# Fitting a helical minibinder to a bacterial four-helix bundle

The target, a bacterial four-helix bundle protein, posed a problem of mixed chemistry. Its site combined aromatic and aliphatic side chains with charges of both signs and loops with exposed backbone. A binder had to cover the greasy surface without leaving the neighbouring polar groups buried and unpaired.

Target sequence: MATVERFEDLEIWKLARELVNMIYEVTSDNKFAKDYGLKDQIRRSSVSIMNNIAEGFESRTVKRFINYLGQAKASCGETRSVCYVALDCNYIDQEKFKKLYTLSTKISGKIKRFIDYLENYDSNDRIKEAMVEYKSC

Starting minibinder, 79 residues long: SDNDEEIAALEKEADKLIAAIFANRKLYFSLQKQLKKAGGDKGEKKALKKMIRLTKIQIVNLINILLDVEDDLAEAKAQ

Predicted complex (target, then binder):
Amino acid sequence: MATVERFEDLEIWKLARELVNMIYEVTSDNKFAKDYGLKDQIRRSSVSIMNNIAEGFESRTVKRFINYLGQAKASCGETRSVCYVALDCNYIDQEKFKKLYTLSTKISGKIKRFIDYLENYDSNDRIKEAMVEYKSC
Amino acid sequence: SDNDEEIAALEKEADKLIAAIFANRKLYFSLQKQLKKAGGDKGEKKALKKMIRLTKIQIVNLINILLDVEDDLAEAKAQ
């Protein structure tokens, strides 16, 4: 019985997994580990990036795919926002913050551009179909 | 200019990739429908399962290439 391993080969999913691993590393250390609320929030938001990419890939319609990718992008923003709180609380240093910021921004940018292509193609295909039906009348 | 030609070539490549992604997704779901309707023919089911697997792998490959082309486009447009 085949598993759902094909989304595991998506580079954008692999990047999200790398971010999650970094989040679990920093939230297991020192003062951050003791802030249970913030730790739980950033772990959940970062895992949501991975899950929404996987769910979007498995979706039957392009509209659902786009919607899940939008949710993954929003979770990137939440994760990045919490990174600022962690920095301000001295739970992570500037080096760790920069790595998390850079990776989350990279993921978010790739998702945004992918969404744009999916939307542009879907919209153009529908416009072309409508024009064909109109002229056929 | 050479930069404008590079951008045009990358945009054409991206257009081909997104069209191929849509076509392969359509094929993937059509094959799944055929698999559900397949009778007790083990040979037909095995062939359909293989085609479904290969089509899904192709979709992943096309998405990864498209996102690489997008990175190249962003760099070219920033020059």
């Amino acid at each position: 019985m085949a598993t759902v391993e094909r989304f595991e080969d998506l580079e954008i999913w692999k990047l999200a997994r790398e971010l999650v691993n970094m989040i679990y590393e920093v939230t297991s250390d020192n003062k951050f580990a003791k802030d249970y609320g913030l730790k739980d929030q950033i772990r959940r938001s970062s895992v949501s990036i991975m899950n929404n990419i996987a769910e979007g890939f498995e979706s039957r319609t392009v509209k659902r795919f786009i919607n899940y990718l939008g949710q993954a992008k929003a979770s990137c923003g939440e994760t990045r926002s919490v990174c600022y709180v962690a920095l301000d609380c001295n739970y992570i240093d500037q080096e760790k913050f920069k790595k998390l910021y850079t990776l989350s921004t990279k993921i978010s940018g790739k998702i945004k551009r992918f969404i744009d292509y999916l939307e542009n193609y879907d919209s153009n295909d529908r416009i072309k179909e409508a024009m064909v039906e109109y002229k056929s009348c | 200019s050479d930069n404008d030609e590079e951008i045009a070539a990358l945009e054409k490549e991206a257009d081909k990739l997104i069209a191929a992604i849509f076509a392969n997704r359509k094929l993937y779901f059509s094959l799944q429908k055929q698999l559900k309707k397949a009778g007790g023919d083990k040979g037909e089911k095995k062939a359909l399962k293989k085609m479904i697997r290969l089509t899904k792998i192709q979709i992943v490959n096309l998405i990864n290439i498209l996102l690489d082309v997008e990175d190249d486009l962003a760099e070219a447009k920033a020059q």

All structures and outcomes here were computed rather than measured, so each statement about binding is a prediction from a modelled interface. Each variant was made from the baseline, the best design up to that point, and compared with it.

## The aromatic face and the adjoining loop

L66F replaced a leucine on the binder's second helix that rested against target Phe114. The mutation was predicted to render the binder more potent, and it entered the baseline. The new ring reached target Tyr117 as well as Phe114, probably filling the space beside these aromatics more completely. Elsewhere, binder Ile18 gained contact with target Phe114, and binder Arg25 gained a hydrogen bond to the backbone of target Phe57.

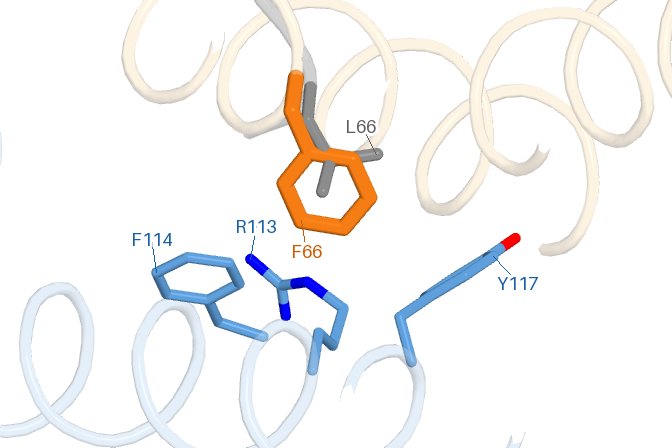
L66F is shown with the old side chain in gray, the new one in orange, and target Arg113, Phe114 and Tyr117 in blue. Here and below, any dashes link polar atoms that lie close in one sampled model; a bond that most other predictions lack is treated as absent in the text.

R25T shortened the first-helix arginine that hydrogen-bonded to the backbone of target Phe57 and Ser59. With R25T in place, predicted engagement of the target was far worse than for the baseline. Threonine made no lasting contact, presumably because it was too short to reach the carbonyls that arginine could satisfy. Arg25 was retained.

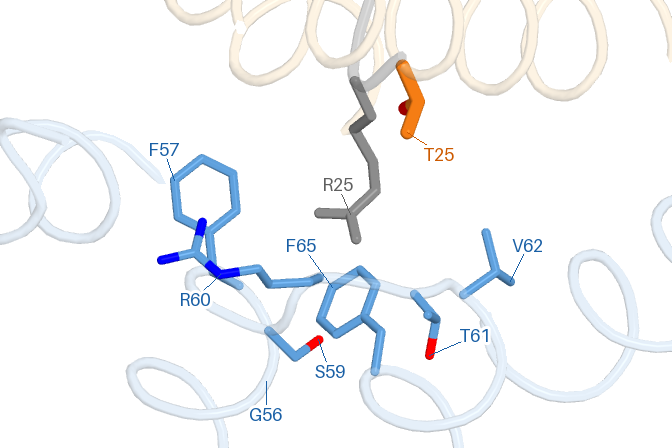
R25T is shown beside target Phe57, Ser59, Arg60 and their neighbours.

A19W+F29H+N64M+F66W altered both binder helices. On the first, Ala19 had touched target Tyr121, and Phe29 target Arg60. On the second, Asn64 had hydrogen-bonded to the backbone of target Asp9 and Glu11, while Phe66 lay against target Phe114 and Tyr117. The combination made for a far worse predicted binder and was dropped. It could not be placed reliably on the target, so no new contacts could be read. Crowding by the tryptophans or loss of the asparagine's hydrogen bonds was plausible, but neither was isolated.

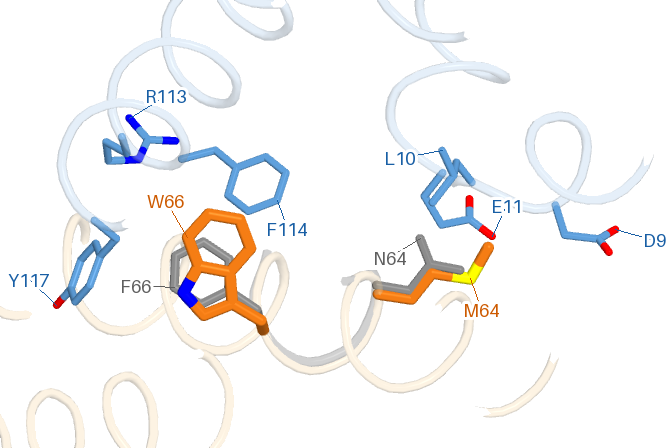
N64M and F66W are shown near target Asp9, Glu11, Phe114 and Tyr117, with the variant laid onto the baseline's pose.

E11V+A19L changed the first helix, where binder Glu11 grazed target Tyr117 and binder Ala19 met target Tyr121. Benchmarked against the baseline, the variant ranked far lower for predicted binding and was discarded. Val11 held no persistent contact. Leu19 still touched Tyr121, but binder Ile18 no longer did, suggesting that the larger side chain had wedged them apart, although the valine may have contributed.

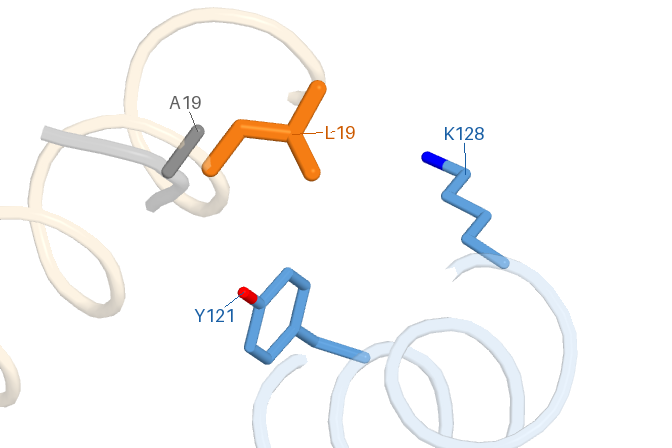
A19L is shown with target Tyr121 and Lys128.

## The arginines around the rim

E70W replaced a second-helix glutamate that lay against target Arg113 and Tyr117 and formed a salt bridge with the arginine. In the prediction, it rendered the binder far less potent, and Glu70 stayed. Tryptophan touched the same residues without the salt bridge. The lost charge pairing may have mattered, but so may the difficulty of fitting a bulky indole at this partly polar edge.

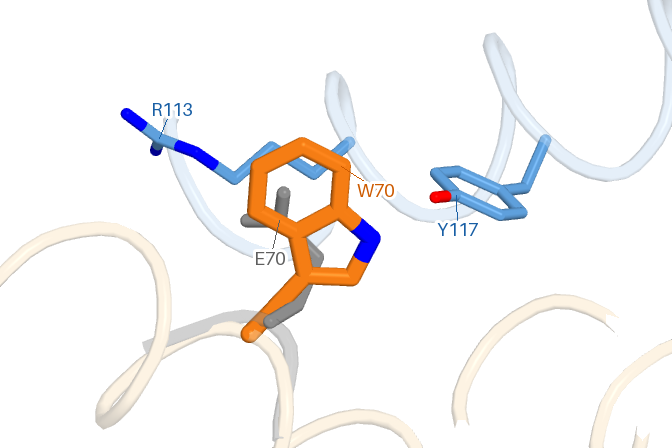
E70W is shown against target Arg113 and Tyr117.

R53K exchanged one positive residue for another on the second helix. Binder Arg53 had no stable contact in the baseline, though it had sat near target Arg6 in the starting design. With lysine in place, the target was expected to be engaged about as well as before. Lysine also found no partner and presumably preserved any repulsion, and it was not adopted.

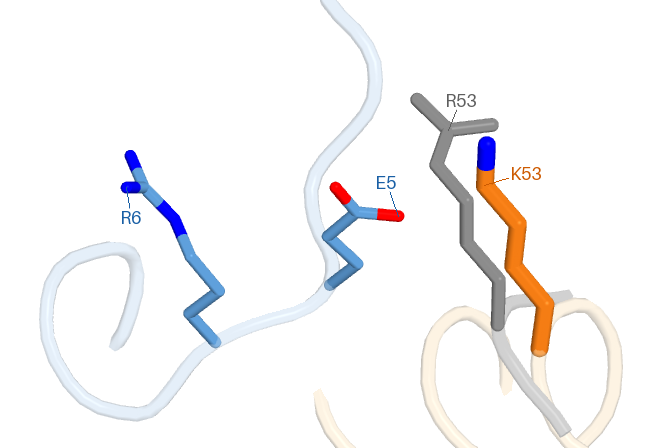
R53K is shown near target Glu5 and Arg6.

R53D reversed the charge of the same unpaired binder arginine. This made for a better predicted binder, which became the baseline. Asp53 formed a salt bridge with target Arg6, and binder Lys56 gained one with target Glu5. Taken with the lysine result, this suggested that the sign of the charge was what counted near Arg6.

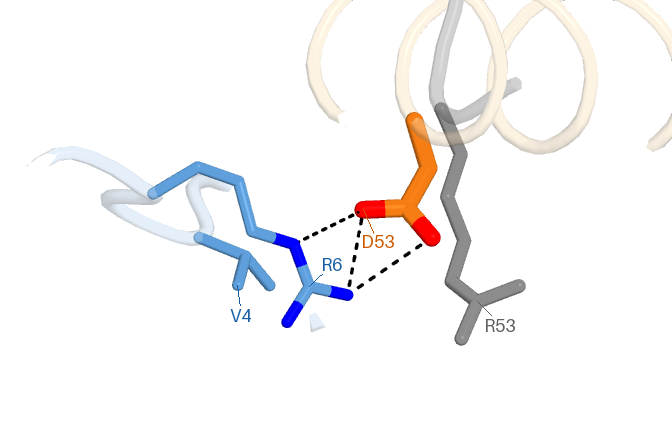
R53D is shown with target Val4 and Arg6.

F29W+A74H enlarged binder Phe29, which leaned on target Arg60, and binder Ala74, a second-helix residue that only brushed target Arg113. The variant ranked above the baseline for predicted binding and replaced it. Trp29 covered target Ser59 and Arg60 and hydrogen-bonded to the Arg60 backbone, which a phenyl ring cannot do, while His74 settled against Arg113. Binder Arg25 added a bond to the backbone of target Thr61 and binder Ile63 reached target Phe65, though the bridge to target Glu5 disappeared. Broader coverage of the rim probably helped, but either mutation could have been responsible.

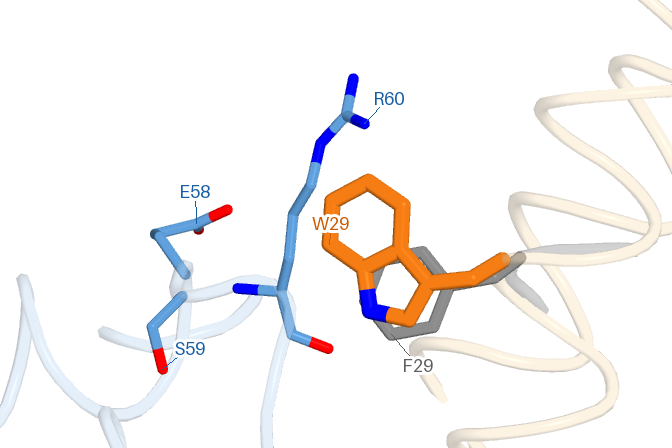
F29W is shown beside target Glu58, Ser59 and Arg60.

## The second helix across target Leu10 and Phe57

D53R+K56M+F66L+D71E fell entirely on the second helix. Asp53 no longer held a steady contact in this baseline, while Lys56 touched target Arg6 and Phe57 and paired with target Glu58. Phe66 met target Phe114 and Tyr117, and Asp71 bridged target Lys110 and Arg113. Together the mutations were predicted to render the binder far less potent, and none was kept. The binder took a different pose, with Arg53 at target Phe57, Thr61 and Val62, and Met56 at target Val62, Leu118 and Tyr121. Leu66 and Glu71 were left without partners. The changes seemed jointly to have removed interactions that set the helix's position.

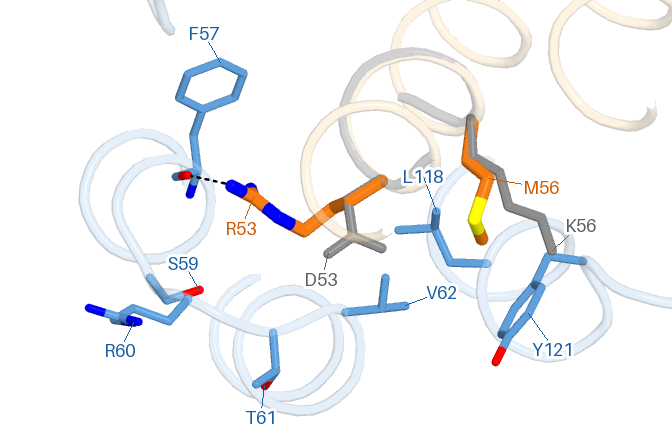
K56M and D53R are shown near target Phe57, Thr61, Val62, Leu118 and Tyr121, with the old binder laid onto the new pose.

V60D put a carboxylate where binder Val60 sat among target Arg6, Asp9, Leu10 and Phe57. With it in place, modelled engagement was far worse than for the baseline, so valine remained. Asp60 kept only Leu10, binder Lys56 and Ile59 both lost Phe57, and binder Arg25 lost its bond to target Thr61. Burying a charge in a largely nonpolar patch, close to the target's own Asp9, was the likely cost.

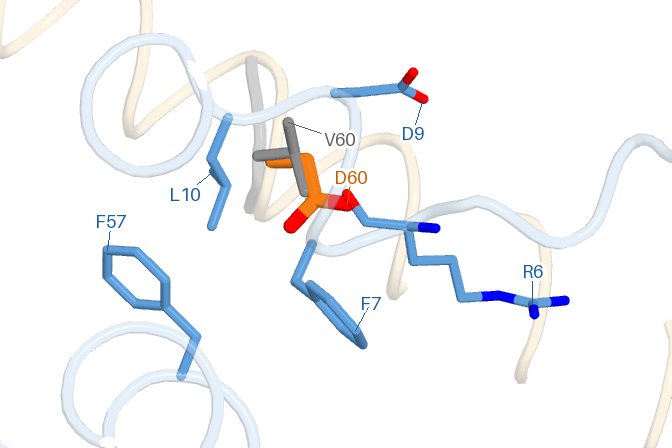
V60D is shown among target Arg6, Phe7, Asp9, Leu10 and Phe57.

## The first helix and the target's tyrosines

K16E reversed the charge of a first-helix lysine that had no regular contact with the target. It made for an essentially unchanged binder in the prediction and was not carried forward. Glutamate likewise touched nothing consistently, as would be expected of a position facing solvent.

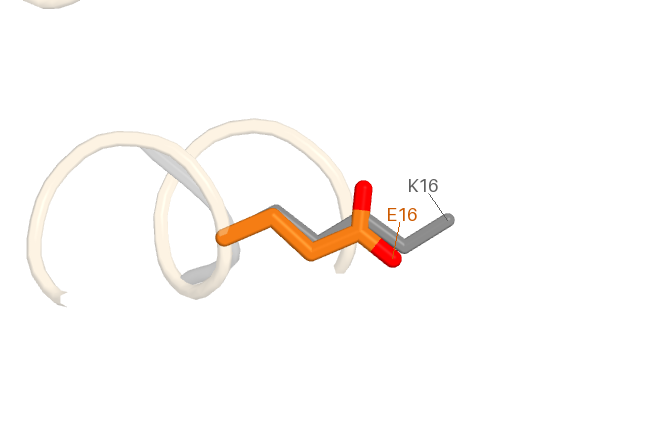
K16E is shown with no target residue close enough to be drawn.

F22V+F66L+E70Q+H74E included binder Phe22, which spanned target Val62, Leu118, Tyr121 and Asp122 from the first helix. Binder Phe66 had covered target Phe114 and Tyr117, binder Glu70 had touched Tyr117 and paired with target Arg113, and binder His74 had rested on that arginine. Against the baseline, the variant ranked lower for predicted binding and was set aside.

Val22 kept only Val62 and Tyr121, and Leu66 only Phe114. Gln70 held its neighbours, while the salt bridge passed to Glu74. Binder Ile63 and Leu67 lost target Phe65 and Phe114 respectively, and binder Arg25 traded its bond to target Thr61 for one to the Ser59 side chain. Thinner hydrophobic packing was a plausible cause, consistent with the earlier preference for phenylalanine at position 66.

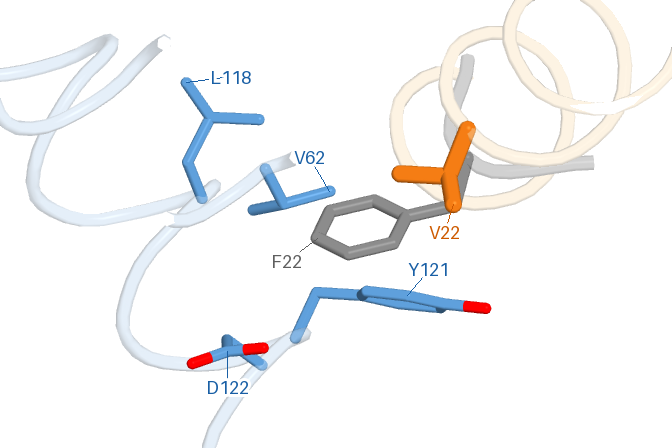
F22V is shown with target Val62, Leu118, Tyr121 and Asp122.

D15N+F22V+I57Q+E70S shortened binder Phe22 and Glu70, both starting from the contacts just described. It also changed binder Asp15, which skimmed target Tyr117, and binder Ile57, which touched target Val4 from the second helix. The set was predicted to render the binder more potent, and it became the baseline.

Asn15 now lay against Tyr117, Val22 again kept target Val62 and Tyr121, and Gln57 had no settled partner. Ser70 touched target Arg113 without a salt bridge. Binder Leu67 gained target Lys110, and binder Arg25 again exchanged target Thr61 for the Ser59 side chain. With so much contact lost, the improvement was not readily explained, although a neutral amide may have suited the tyrosine better than a carboxylate. In this setting, neither Phe22 nor the Glu70 salt bridge was essential, which pointed toward bulk as the problem with E70W.

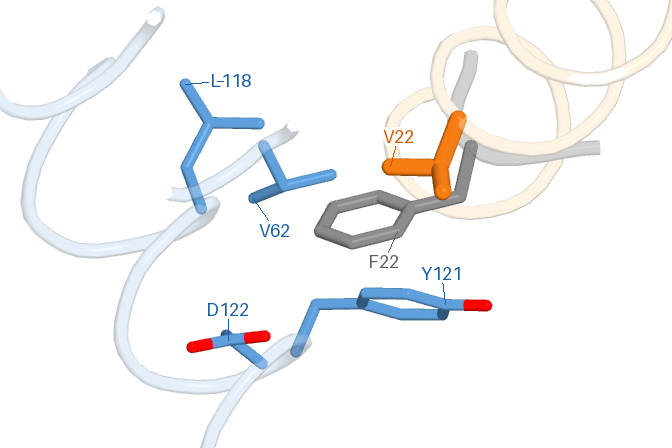
F22V is shown in this variant beside target Val62, Leu118, Tyr121 and Asp122.

## The flanks of the second helix

D68G removed the side chain of binder Asp68, which had no sustained contact with the target. With glycine in place, computed engagement was about the same, and the baseline stood. Gly68 made no contact either, and binder Leu67 lost target Lys110, apparently at little cost.

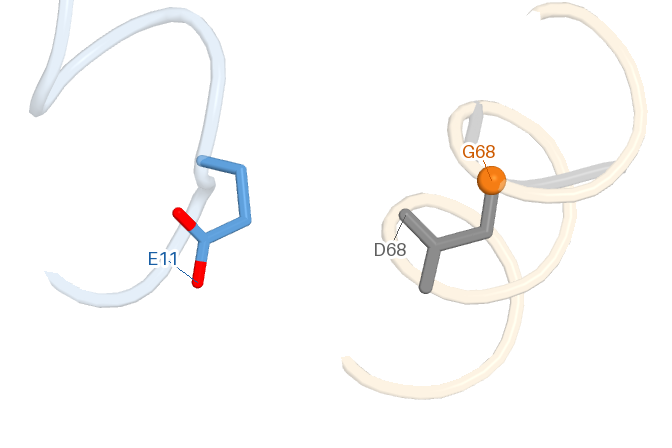
D68G is shown near target Glu11.

Q57K+H74E introduced charges at binder Gln57, which lacked a partner, and binder His74, which lay against target Arg113. The pair made for a predicted binder of about equal strength and was not kept. Lys57 touched target Glu5 and Glu74 touched Arg113, but neither formed a salt bridge. Opposite charges merely lying close at a solvated edge probably offered little.

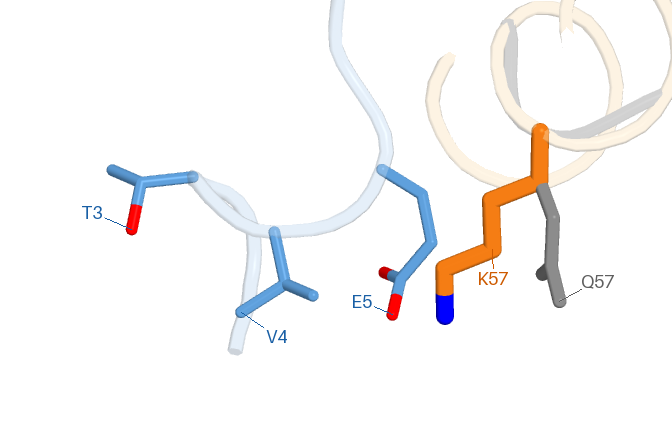
Q57K is shown with target Thr3, Val4 and Glu5.

K56M, this time alone, replaced the binder lysine that ran along target Phe57 and paired with target Glu58. Benchmarked against the baseline, it ranked about equally for predicted binding, and lysine stayed. Methionine preserved the Phe57 contact without the salt bridge, while binder Val60 lost target Arg6. A long nonpolar chain seemed sufficient here, so K56M alone was unlikely to have caused the earlier change of pose.

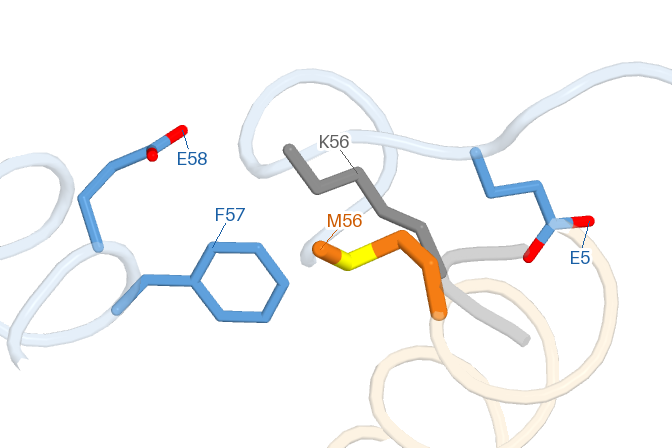
K56M is shown beside target Glu5, Phe57 and Glu58.

## The hydrophobic centre

I18M+I63L changed an isoleucine on each binder helix. Ile18 had contacted target Phe114, Tyr117, Leu118 and Tyr121, and Ile63 had contacted target Leu10, Phe57, Phe65 and Phe114. The pair was predicted to render the binder less potent and was not adopted. Met18 kept the same partners, whereas Leu63 lost Phe65. The altered branching of leucine or the flexibility of methionine may have loosened the fit, but their effects were not separated.

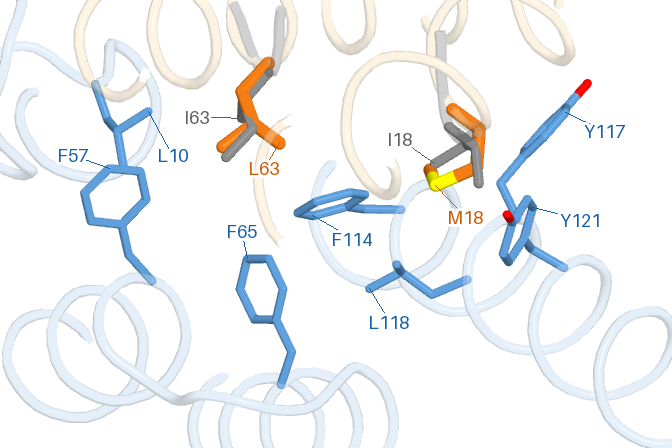
I18M and I63L are shown among target Leu10, Phe57, Phe65, Phe114, Tyr117, Leu118 and Tyr121.

## The interface as a whole

The best design overall carried D15N+F22V+F29W+R53D+I57Q+L66F+E70S+A74H. It ranked far above the starting design for predicted binding, and its interface was modelled with confidence.

Final sequence: SDNDEEIAALEKEANKLIAAIVANRKLYWSLQKQLKKAGGDKGEKKALKKMIDLTKQQIVNLINIFLDVSDDLHEAKAQ

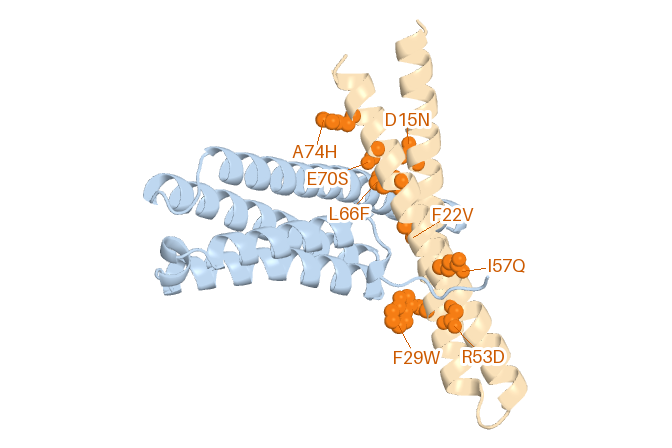
The final complex is shown with the target in pale blue, the binder in pale orange, and side chains that differ from the start as orange spheres.

The predictions favored a hydrophobic centre built from binder Ile18, Ile59, Val60, Ile63, Phe66 and Leu67, covering the target surface around Leu10, Phe57, Phe114 and Tyr117. Single mutations supported an aromatic ring at position 66 and a nonpolar side chain at 60, while the isoleucines at 18 and 63 were supported only as a pair.

Around that centre, they favored partners for the target's exposed backbone, most clearly the long hydrogen-bond donor Arg25. Binder Trp29, which arrived with His74, ended up bonded to the backbone of target Ser59. An acid was preferred at binder position 53, although its bridge to target Arg6 did not persist. Binder Asn64 held the backbone of target Asp9 and Glu11, and binder Asp71 paired with target Lys110 and Arg113, but neither was tested alone. Binder positions 16, 56, 57, 68 and 74 tolerated change, and the best design accommodated smaller residues at 22 and 70.

The predictions argued against shortening Arg25, burying a carboxylate at 60 or placing tryptophan at 70. Less certainly, because other mutations came with them, they also disfavored enlarging Ala19 and swapping the central isoleucines for hydrophobic residues of a different shape.